Student: How does a binder grip a surface where greasy side chains sit among charged ones that prefer to stay in water? The target is RutC family protein HI_1627 from Haemophilus influenzae, and the binder is a nanobody, numbered sequentially along its chain.

Target sequence: MTIQRILPSARLSEVSIHNNLAYFAGQVPELTIEQNAYEQTKEVLGLIDKLLAKIGSNKSNILTAQIFLADMKDYAQLNQAWDEWVDHVSPPSRATVEAKLADPHWKVEIVIIATC

Starting nanobody: QVQLVESGGGLVQAGGSLRLSCAASGFTVSSYNNAWYRQAPGKQRELVAAISKDGDTYYADFVKGRFTISRGNAKNTVYLQMNSLSVEDTAVYYCATYYRTESGGRKIYWGQGTQVTVSS

The predicted pose of the binder on its target:
């Protein structure tokens, strides 16, 4: 089967789909870059929702979420936004780790795999 | 050259409304993310509202429900409709346009600002 590319650019595709599995590029804040981790996480989760909708999927179909925090002190703010957003009936597998992100303004980056 | 020129500020009584305009030249506003920031005397500049090139919006908690960011693409202009103004909204309001570069950084273009003064 061929790989479907969603929103490709010169360096990456926002989503790559093969065998009904969707692999997302890491989602990062673009509008809330000077805001706290709660606001940045809300934006990132909103971007994820929009990409899921674009491929005919939704948050209940997320298999796994890898979360990268620039600073682990932001874990509570991350979880506040996450708990307001997540489908509590069908939550994804999740891992959260600290990592130096590619832009110093990013407090959070989230990578998901979902079914579609 | 890229230019952002704000207008529509002024003196308004508490509870009143203002509409700020940010006229852009040298680029097309709908191709970029746009934002309104404000800075009160002695305070740091803070984000008020933002709109992505795809039309998605973000509002800071203190302004949600009272302000609306929008675009007039025919006039190449970004707007901020401000309703139910209070004294705490007194600040210089700045228009900003930003774009993520291929290196992962960003570039921000700022306007000169327009004063909003809310009297009690």
């Amino acid at each position: 089967m061929t790989i479907q590319r969603i929103l490709p650019s010169a360096r990456l595709s926002e989503v790559s789909i093969h065998n009904n599995l969707a692999y997302f590029a890491g989602q990062v804040p673009e509008l809330t870059i000077e805001q706290n981790a709660y606001e940045q996480t809300k934006e990132v989760l909103g971007l994820i929702d929009k990409l899921l909708a674009k491929i005919g999927s939704n948050k209940s179909n997320i298999l796994t979420a890898q979360i990268f925090l620039a600073d682990m002190k932001d874990y509570a703010q991350l979880n506040q936004a996450w708990d307001e957003w997540v489908d509590h009936v069908s939550p994804p597998s999740r891992a959260t780790v600290e990592a130096k992100l590619a832009d110093p303004h990013w407090k959070v980056e989230i990578v998901i795999i979902a079914t579609c | 050259q890229v230019q952002l020129v704000e207008s529509g500020g002024g003196l308004v009584q508490a509870g009143g409304s203002l509409r700020l305009s940010c006229a852009a030249s040298g680029f097309t506003v709908s191709s970029y993310n746009n934002a309104w920031y404000r800075q009160a005397p002695g305070k740091q500049r803070e984000l008020v509202a933002a709109i992505s090139k795809d039309g998605d919006t973000y509002y800071a908690d203190f302004v949600k429900g009272r302000f609306t960011i929008s675009r007039g693409n025919a006039k190449n202009t970004v707007y901020l409709q401000m309703n139910s103004l209070s004294v705490e909204d007194t600040a210089v309001y700045y228009c900003a346009t930003y774009y993520r570069t291929e290196s992962g950084g960003r570039k921000i273009y700022w306007g000169q600002g327009t004063q909003v003064t809310v009297s009690s």

Tutor: Every structure and binding outcome here comes from a predictive model, and none is measured. Each variant is built on, and compared with, the best design so far, called the reference.

Student: What does I108->F in the nanobody's CDR3 do?

Tutor: Predicted affinity rises, and this becomes the reference. The starting design has no reliable placement, whereas F108 rests against target I33, perhaps providing a hydrophobic foothold.

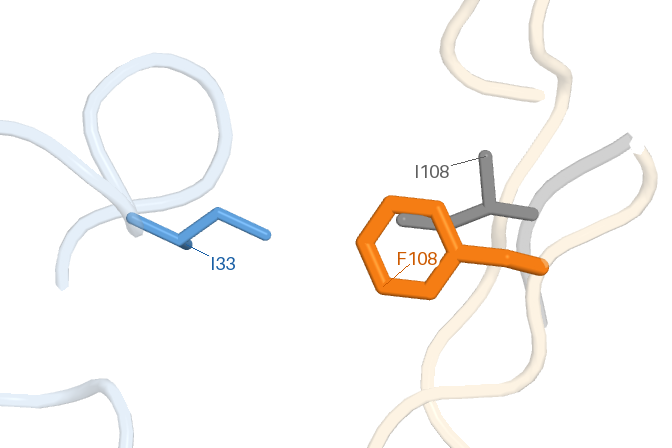
I108->F beside target I33, with the old side chain gray, the new one orange and target residues blue. Here and below, any dashes link polar atoms that lie close in one sampled model; some don't hold up in repeat predictions, and the text doesn't count them.

Student: And T57->I, Y58->I and S103->W together?

Tutor: Predicted affinity falls sharply, and no convincing placement remains. In the reference, CDR2's Y58 lies against target L31, T32 and E39, while the other two positions contribute little contact. Losing that ring is the likeliest cause, though it isn't isolated.

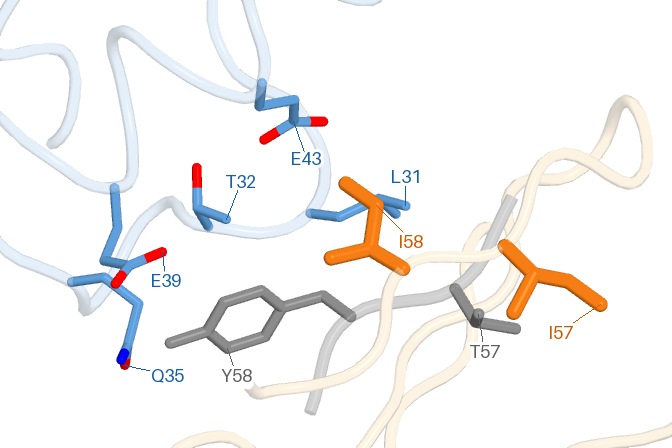
Y58->I and T57->I with target L31, T32 and E39.

Student: What about reversing a CDR2 charge with D54->K?

Tutor: Predicted affinity is about level, so the reference stays. D54 only grazes target K50, and the lysine finds no lasting partner.

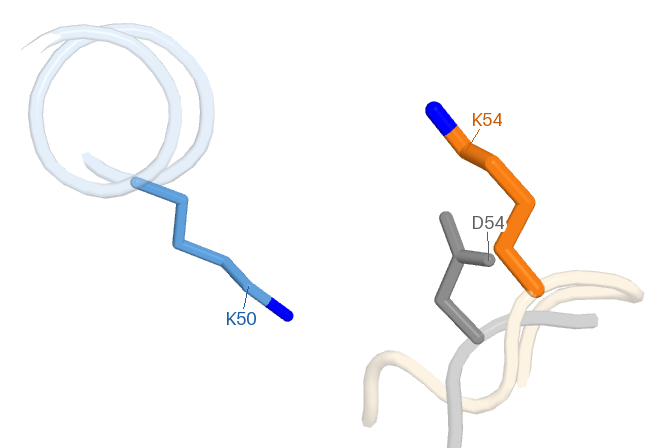
D54->K near target K50.

Student: How does T57->W fare?

Tutor: Predicted affinity probably falls. Either side chain merely brushes target L31, so the bulk adds little. Elsewhere, binder R45 loses its salt bridge to target E34, although binder D61 gains one to target K42.

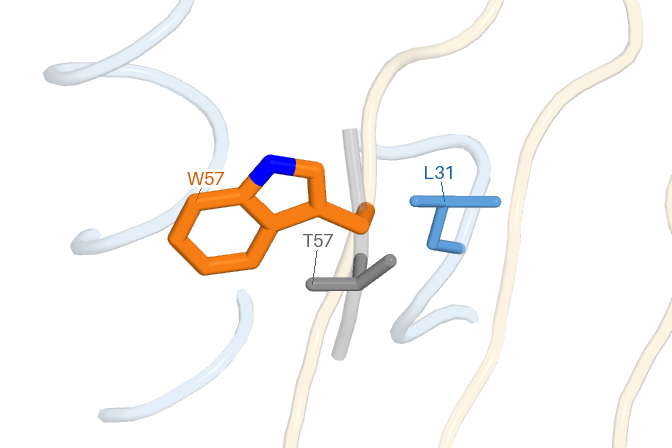
T57->W beside target L31.

Student: Suppose D56->N, Y58->F and R106->Y come together?

Tutor: Predicted affinity rises, and all three carry forward. N56 trades a salt bridge with target K50 for a hydrogen bond and reaches target L47. F58 keeps the tyrosine's neighbors. In CDR3, Y106 gives up salt bridges to target E30 and D103, but lies against target H105 and hydrogen-bonds to target W106. No single swap can take the credit.

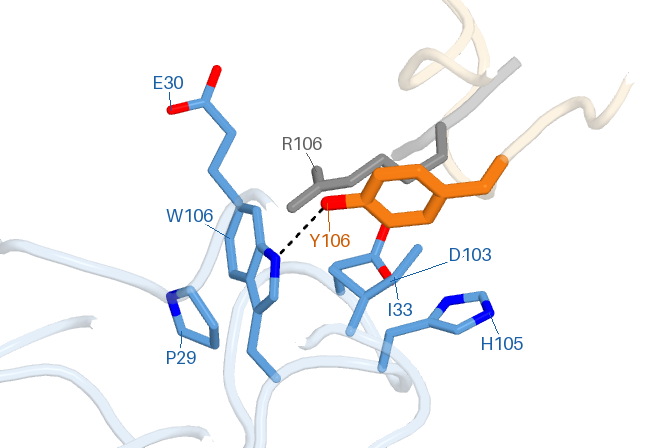
R106->Y among target E30, I33, D103, H105 and W106.

Student: What happens with A50->L in CDR2?

Tutor: There is a fall in predicted affinity. Leucine still meets target L31, but the binder shifts, and its N33 and S52 lose their hold on that residue. The space seems to suit a small side chain.

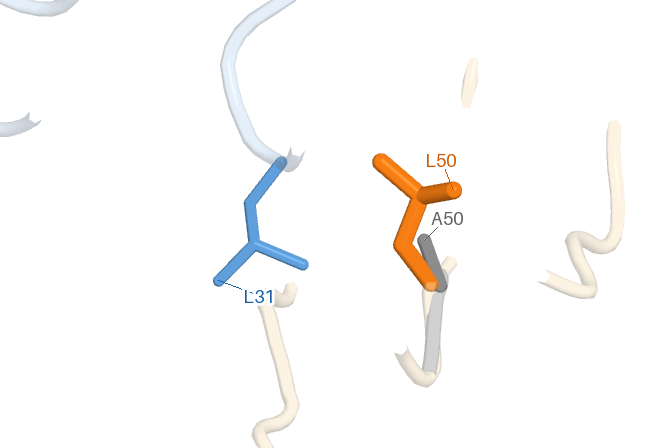
A50->L by target L31, with the old binder overlaid on the new pose.

Student: And Y106->R on its own?

Tutor: Predicted affinity hardly moves, and Y106 stays. Arginine keeps contact with target I33 and pairs with target D103, perhaps offsetting the lost ring contacts. This suggests the earlier gain owes more to positions 56 or 58.

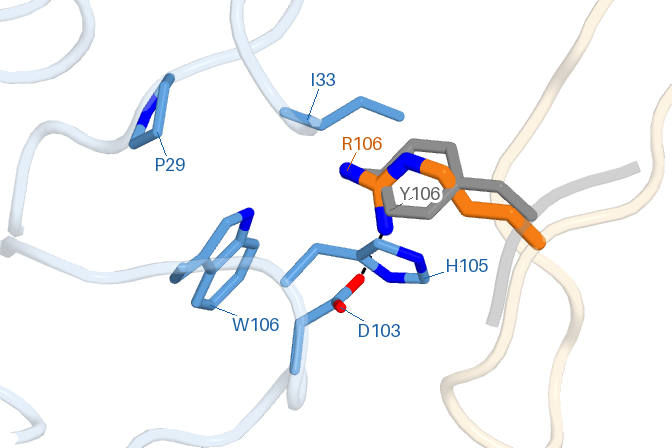
Y106->R with target I33, D103, H105 and W106.

Student: What does K53->R do?

Tutor: It leaves predicted affinity much the same. This CDR2 position loses its salt bridge to target E30, while binder N33 gains a hydrogen bond to that residue's backbone, possibly compensating.

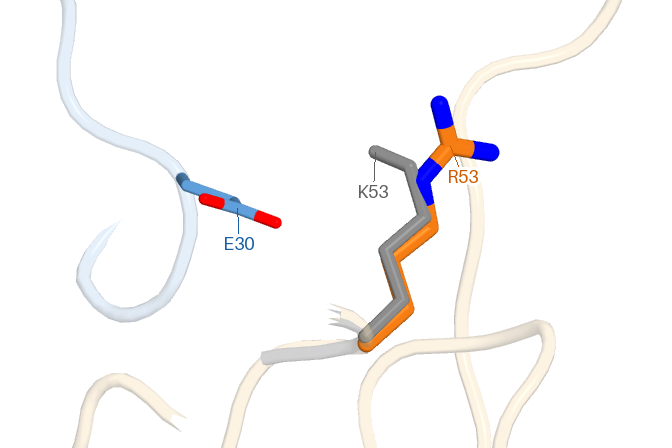
K53->R near target E30.

Student: How about Y98->F in CDR3?

Tutor: Predicted affinity rises, giving a new reference. The ring still sits against target L31 and I33, but the hydrogen bond to the L31 backbone goes. Perhaps that bond doesn't repay the cost of taking a hydroxyl out of water.

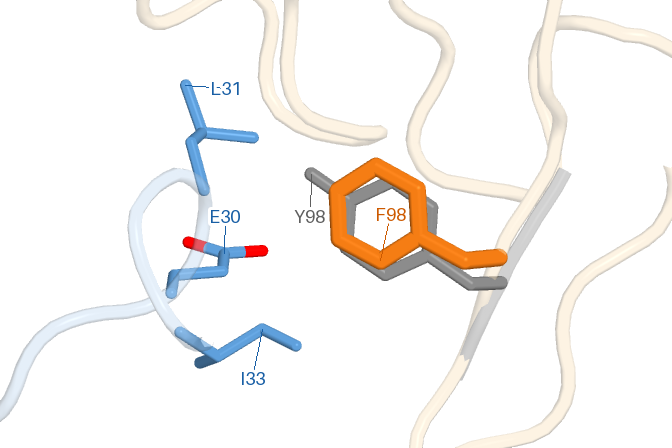
Y98->F with target E30, L31 and I33.

Student: Then F58->Y, F98->Y and T101->P?

Tutor: Predicted affinity is essentially unchanged, and the reference stands. Y58 loses touch with target E43, Y98 regains its backbone bond, and position 101 remains unengaged. The contacts don't explain why restoring the hydroxyl at 98 shows no net cost here.

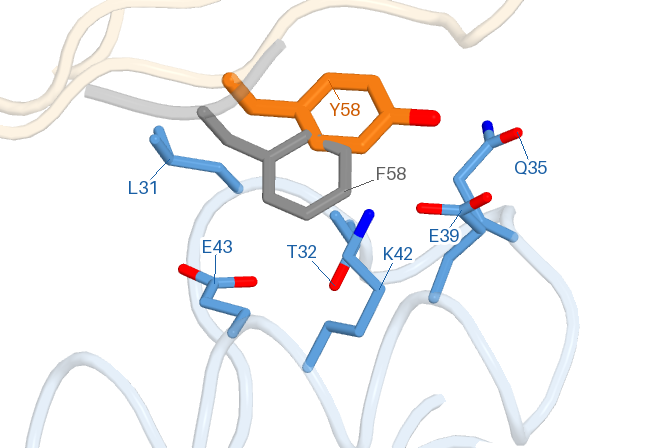
F58->Y with target L31, T32, E39 and E43.

Student: What comes of F108->N?

Tutor: A rise in predicted affinity, so N108 joins the reference. The phenylalanine leans on target I33 and E34, whereas asparagine only skims E34. Meanwhile binder F58 reaches target K42, and binder D61 meets target Y38. Removing the ring may now let the binder settle against the helix.

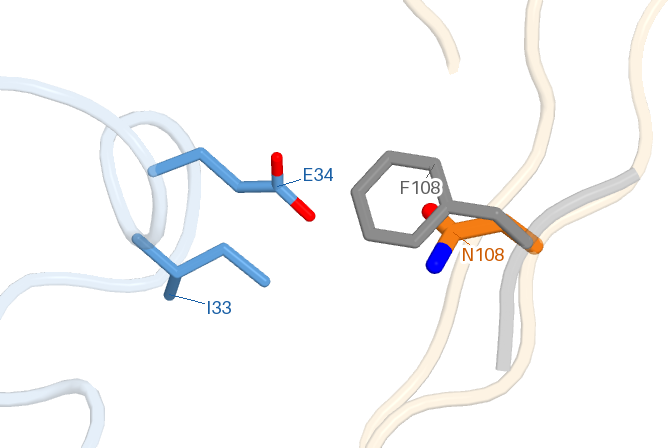
F108->N beside target I33 and E34.

Student: How does D54->K behave on this reference?

Tutor: Again predicted affinity holds steady, and D54 stays. The swap removes a negative charge near target E30, but binder N56 loses its hydrogen bond to target K50. The effects may cancel.

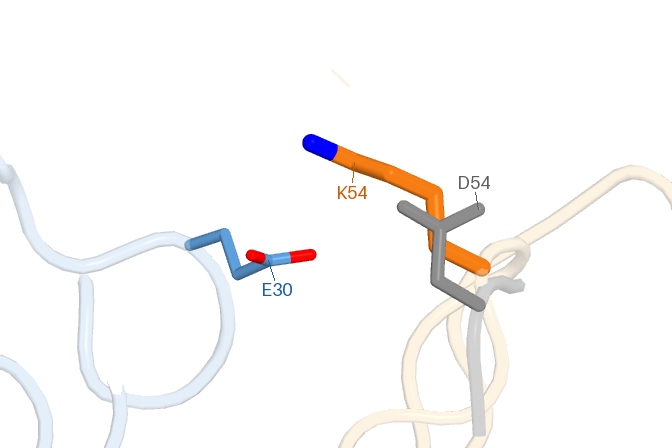
D54->K near target E30.

Student: And S31->N, D54->K and N108->F combined?

Tutor: Predicted affinity falls. N31, in CDR1, has no stable partner, and K54 forms a salt bridge with target E30. F108 returns to target I33 and E34 as binder F58 loses target K42 and E43. That mirrors the single swap at 108, making the restored ring the main suspect.

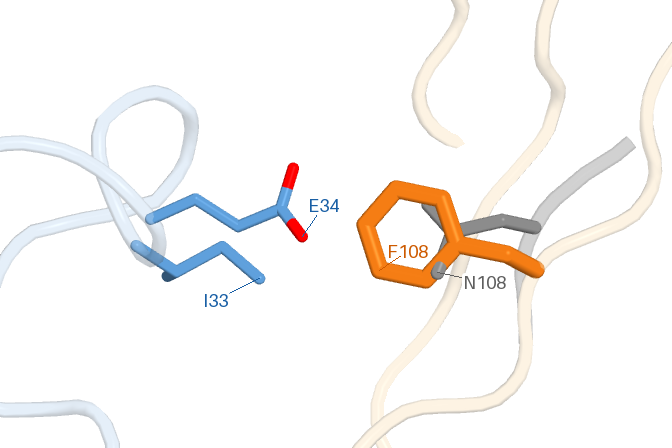
N108->F beside target I33 and E34.

Student: What about F58->Y, Y106->R and N108->I?

Tutor: Here predicted affinity falls steeply. Y58 hydrogen-bonds to target E39 but leaves target K42 and E43. R106 exchanges the bond to target W106 for a salt bridge with target D103, and I108 holds nothing steadily. Binder D61 also loses target Y38, so a looser fit on the helix may contribute.

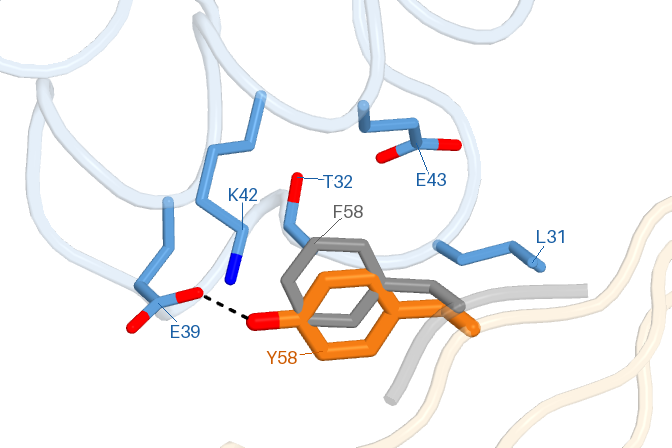
F58->Y with target L31, T32, E39, K42 and E43.

Student: And D54->R alongside F58->Y and N108->I?

Tutor: Predicted affinity falls. R54 pairs with target E30, Y58 keeps the phenylalanine's contacts, and I108 just brushes target I33 and E34. Binder D61 no longer rests against target Y38, but otherwise the contacts offer little explanation.

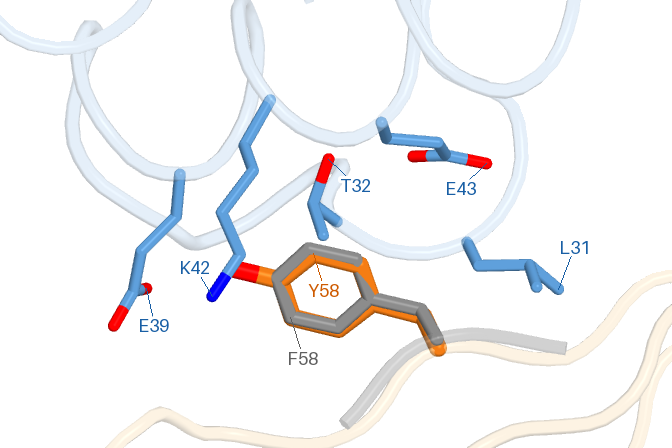
F58->Y among target L31, T32, E39, K42 and E43.

Student: What does S31->N do alone?

Tutor: Predicted affinity stays about where it is, and S31 remains. Neither side chain engages the target consistently.

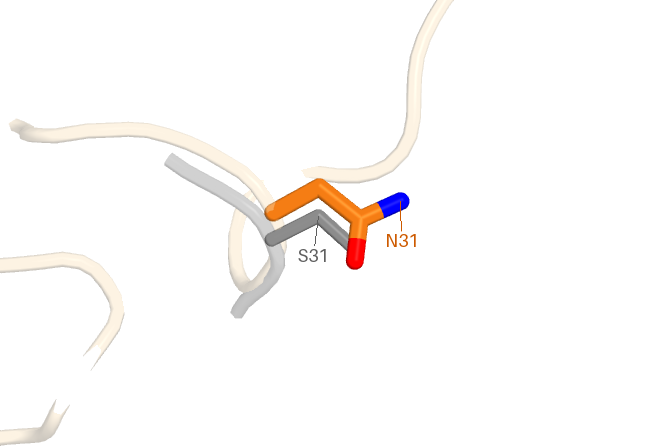
S31->N, with no target residue near enough to draw.

Student: How do S52->A, F58->W and E102->Q fare?

Tutor: Together they bring a fall in predicted affinity. A52 touches target E30 as well as L31, and position 102 stays unengaged. W58 hydrogen-bonds to target E39 but loses target K42 and E43, while binder D61 leaves target Y38. The larger ring may fit the helix poorly, though its effect isn't isolated.

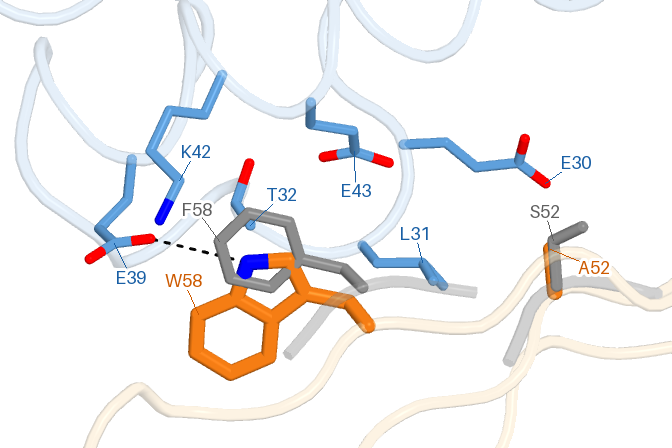
F58->W and S52->A with target E30, L31, E39, K42 and E43.

Student: What about S52->Y?

Tutor: Predicted affinity falls a long way, and the binder can't be placed with confidence. Serine sits against target L31, where there is probably no room for a ring.

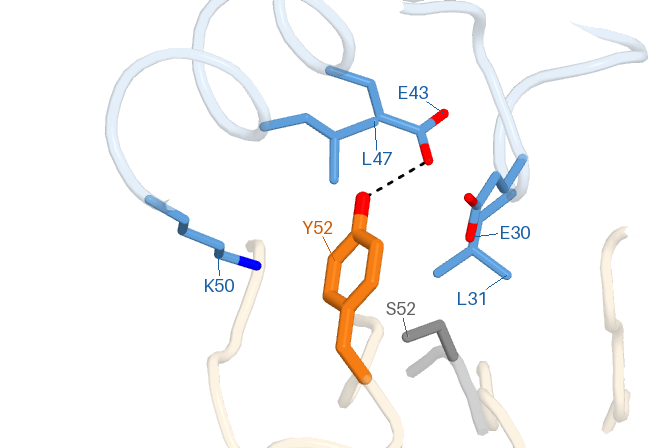
S52->Y with target E30, L31, E43, L47 and K50.

Student: And F58->R?

Tutor: The fall in predicted affinity is large, again leaving no dependable placement. F58 spans target L31, T32, E39, K42 and E43. Despite the glutamates, this patch appears to prefer a flat nonpolar face to a flexible positive side chain.

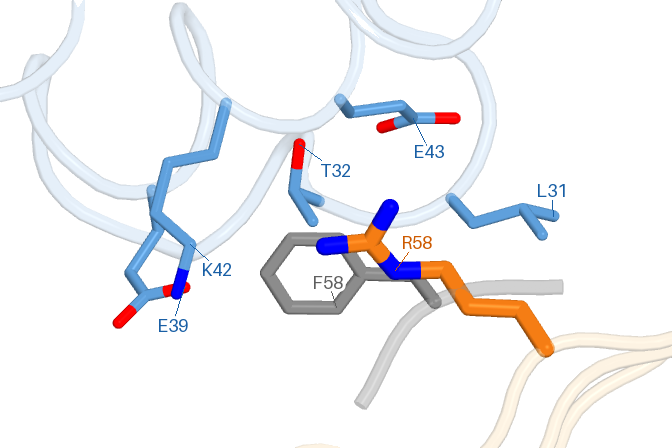
F58->R with target L31, T32, E39, K42 and E43.

Student: Which design comes out best overall?

Tutor: The one carrying D56->N, Y58->F, Y98->F, R106->Y and I108->N. Its predicted affinity is far above the start's, with moderate confidence in the modelled interface.

Its sequence: QVQLVESGGGLVQAGGSLRLSCAASGFTVSSYNNAWYRQAPGKQRELVAAISKDGNTFYADFVKGRFTISRGNAKNTVYLQMNSLSVEDTAVYYCATFYRTESGGYKNYWGQGTQVTVSS

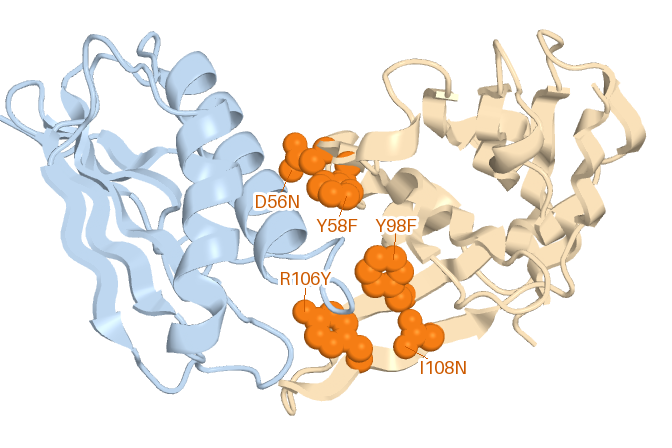
The final complex, with the target pale blue, the binder pale orange and side chains that differ from the start as orange spheres.

Student: So what does this target want from a binder?

Tutor: The predictions favor nonpolar cover for the target's loop residues L31 and I33. Phenylalanines at binder positions 58 and 98 provide it, with small residues at 50 and 52 leaving room around L31. Tyrosines at 58 and 98 are tolerated in some combinations.

Polar contacts surround that core. Binder N56 meets target K50, binder framework residue D61 meets target Y38 and K42, and binder R100 pairs with target D103. Binder position 106 can take tyrosine or arginine. At 108, phenylalanine helps initially, but asparagine is favored once the other swaps are present.

The predictions argue against bulk at 50 or 52, arginine at 58 and probably tryptophan at 57. Isoleucine and tryptophan at 58 also look poor, though they appear only alongside other swaps. A positive charge at 54 brings no predicted gain, even with an acidic target residue nearby.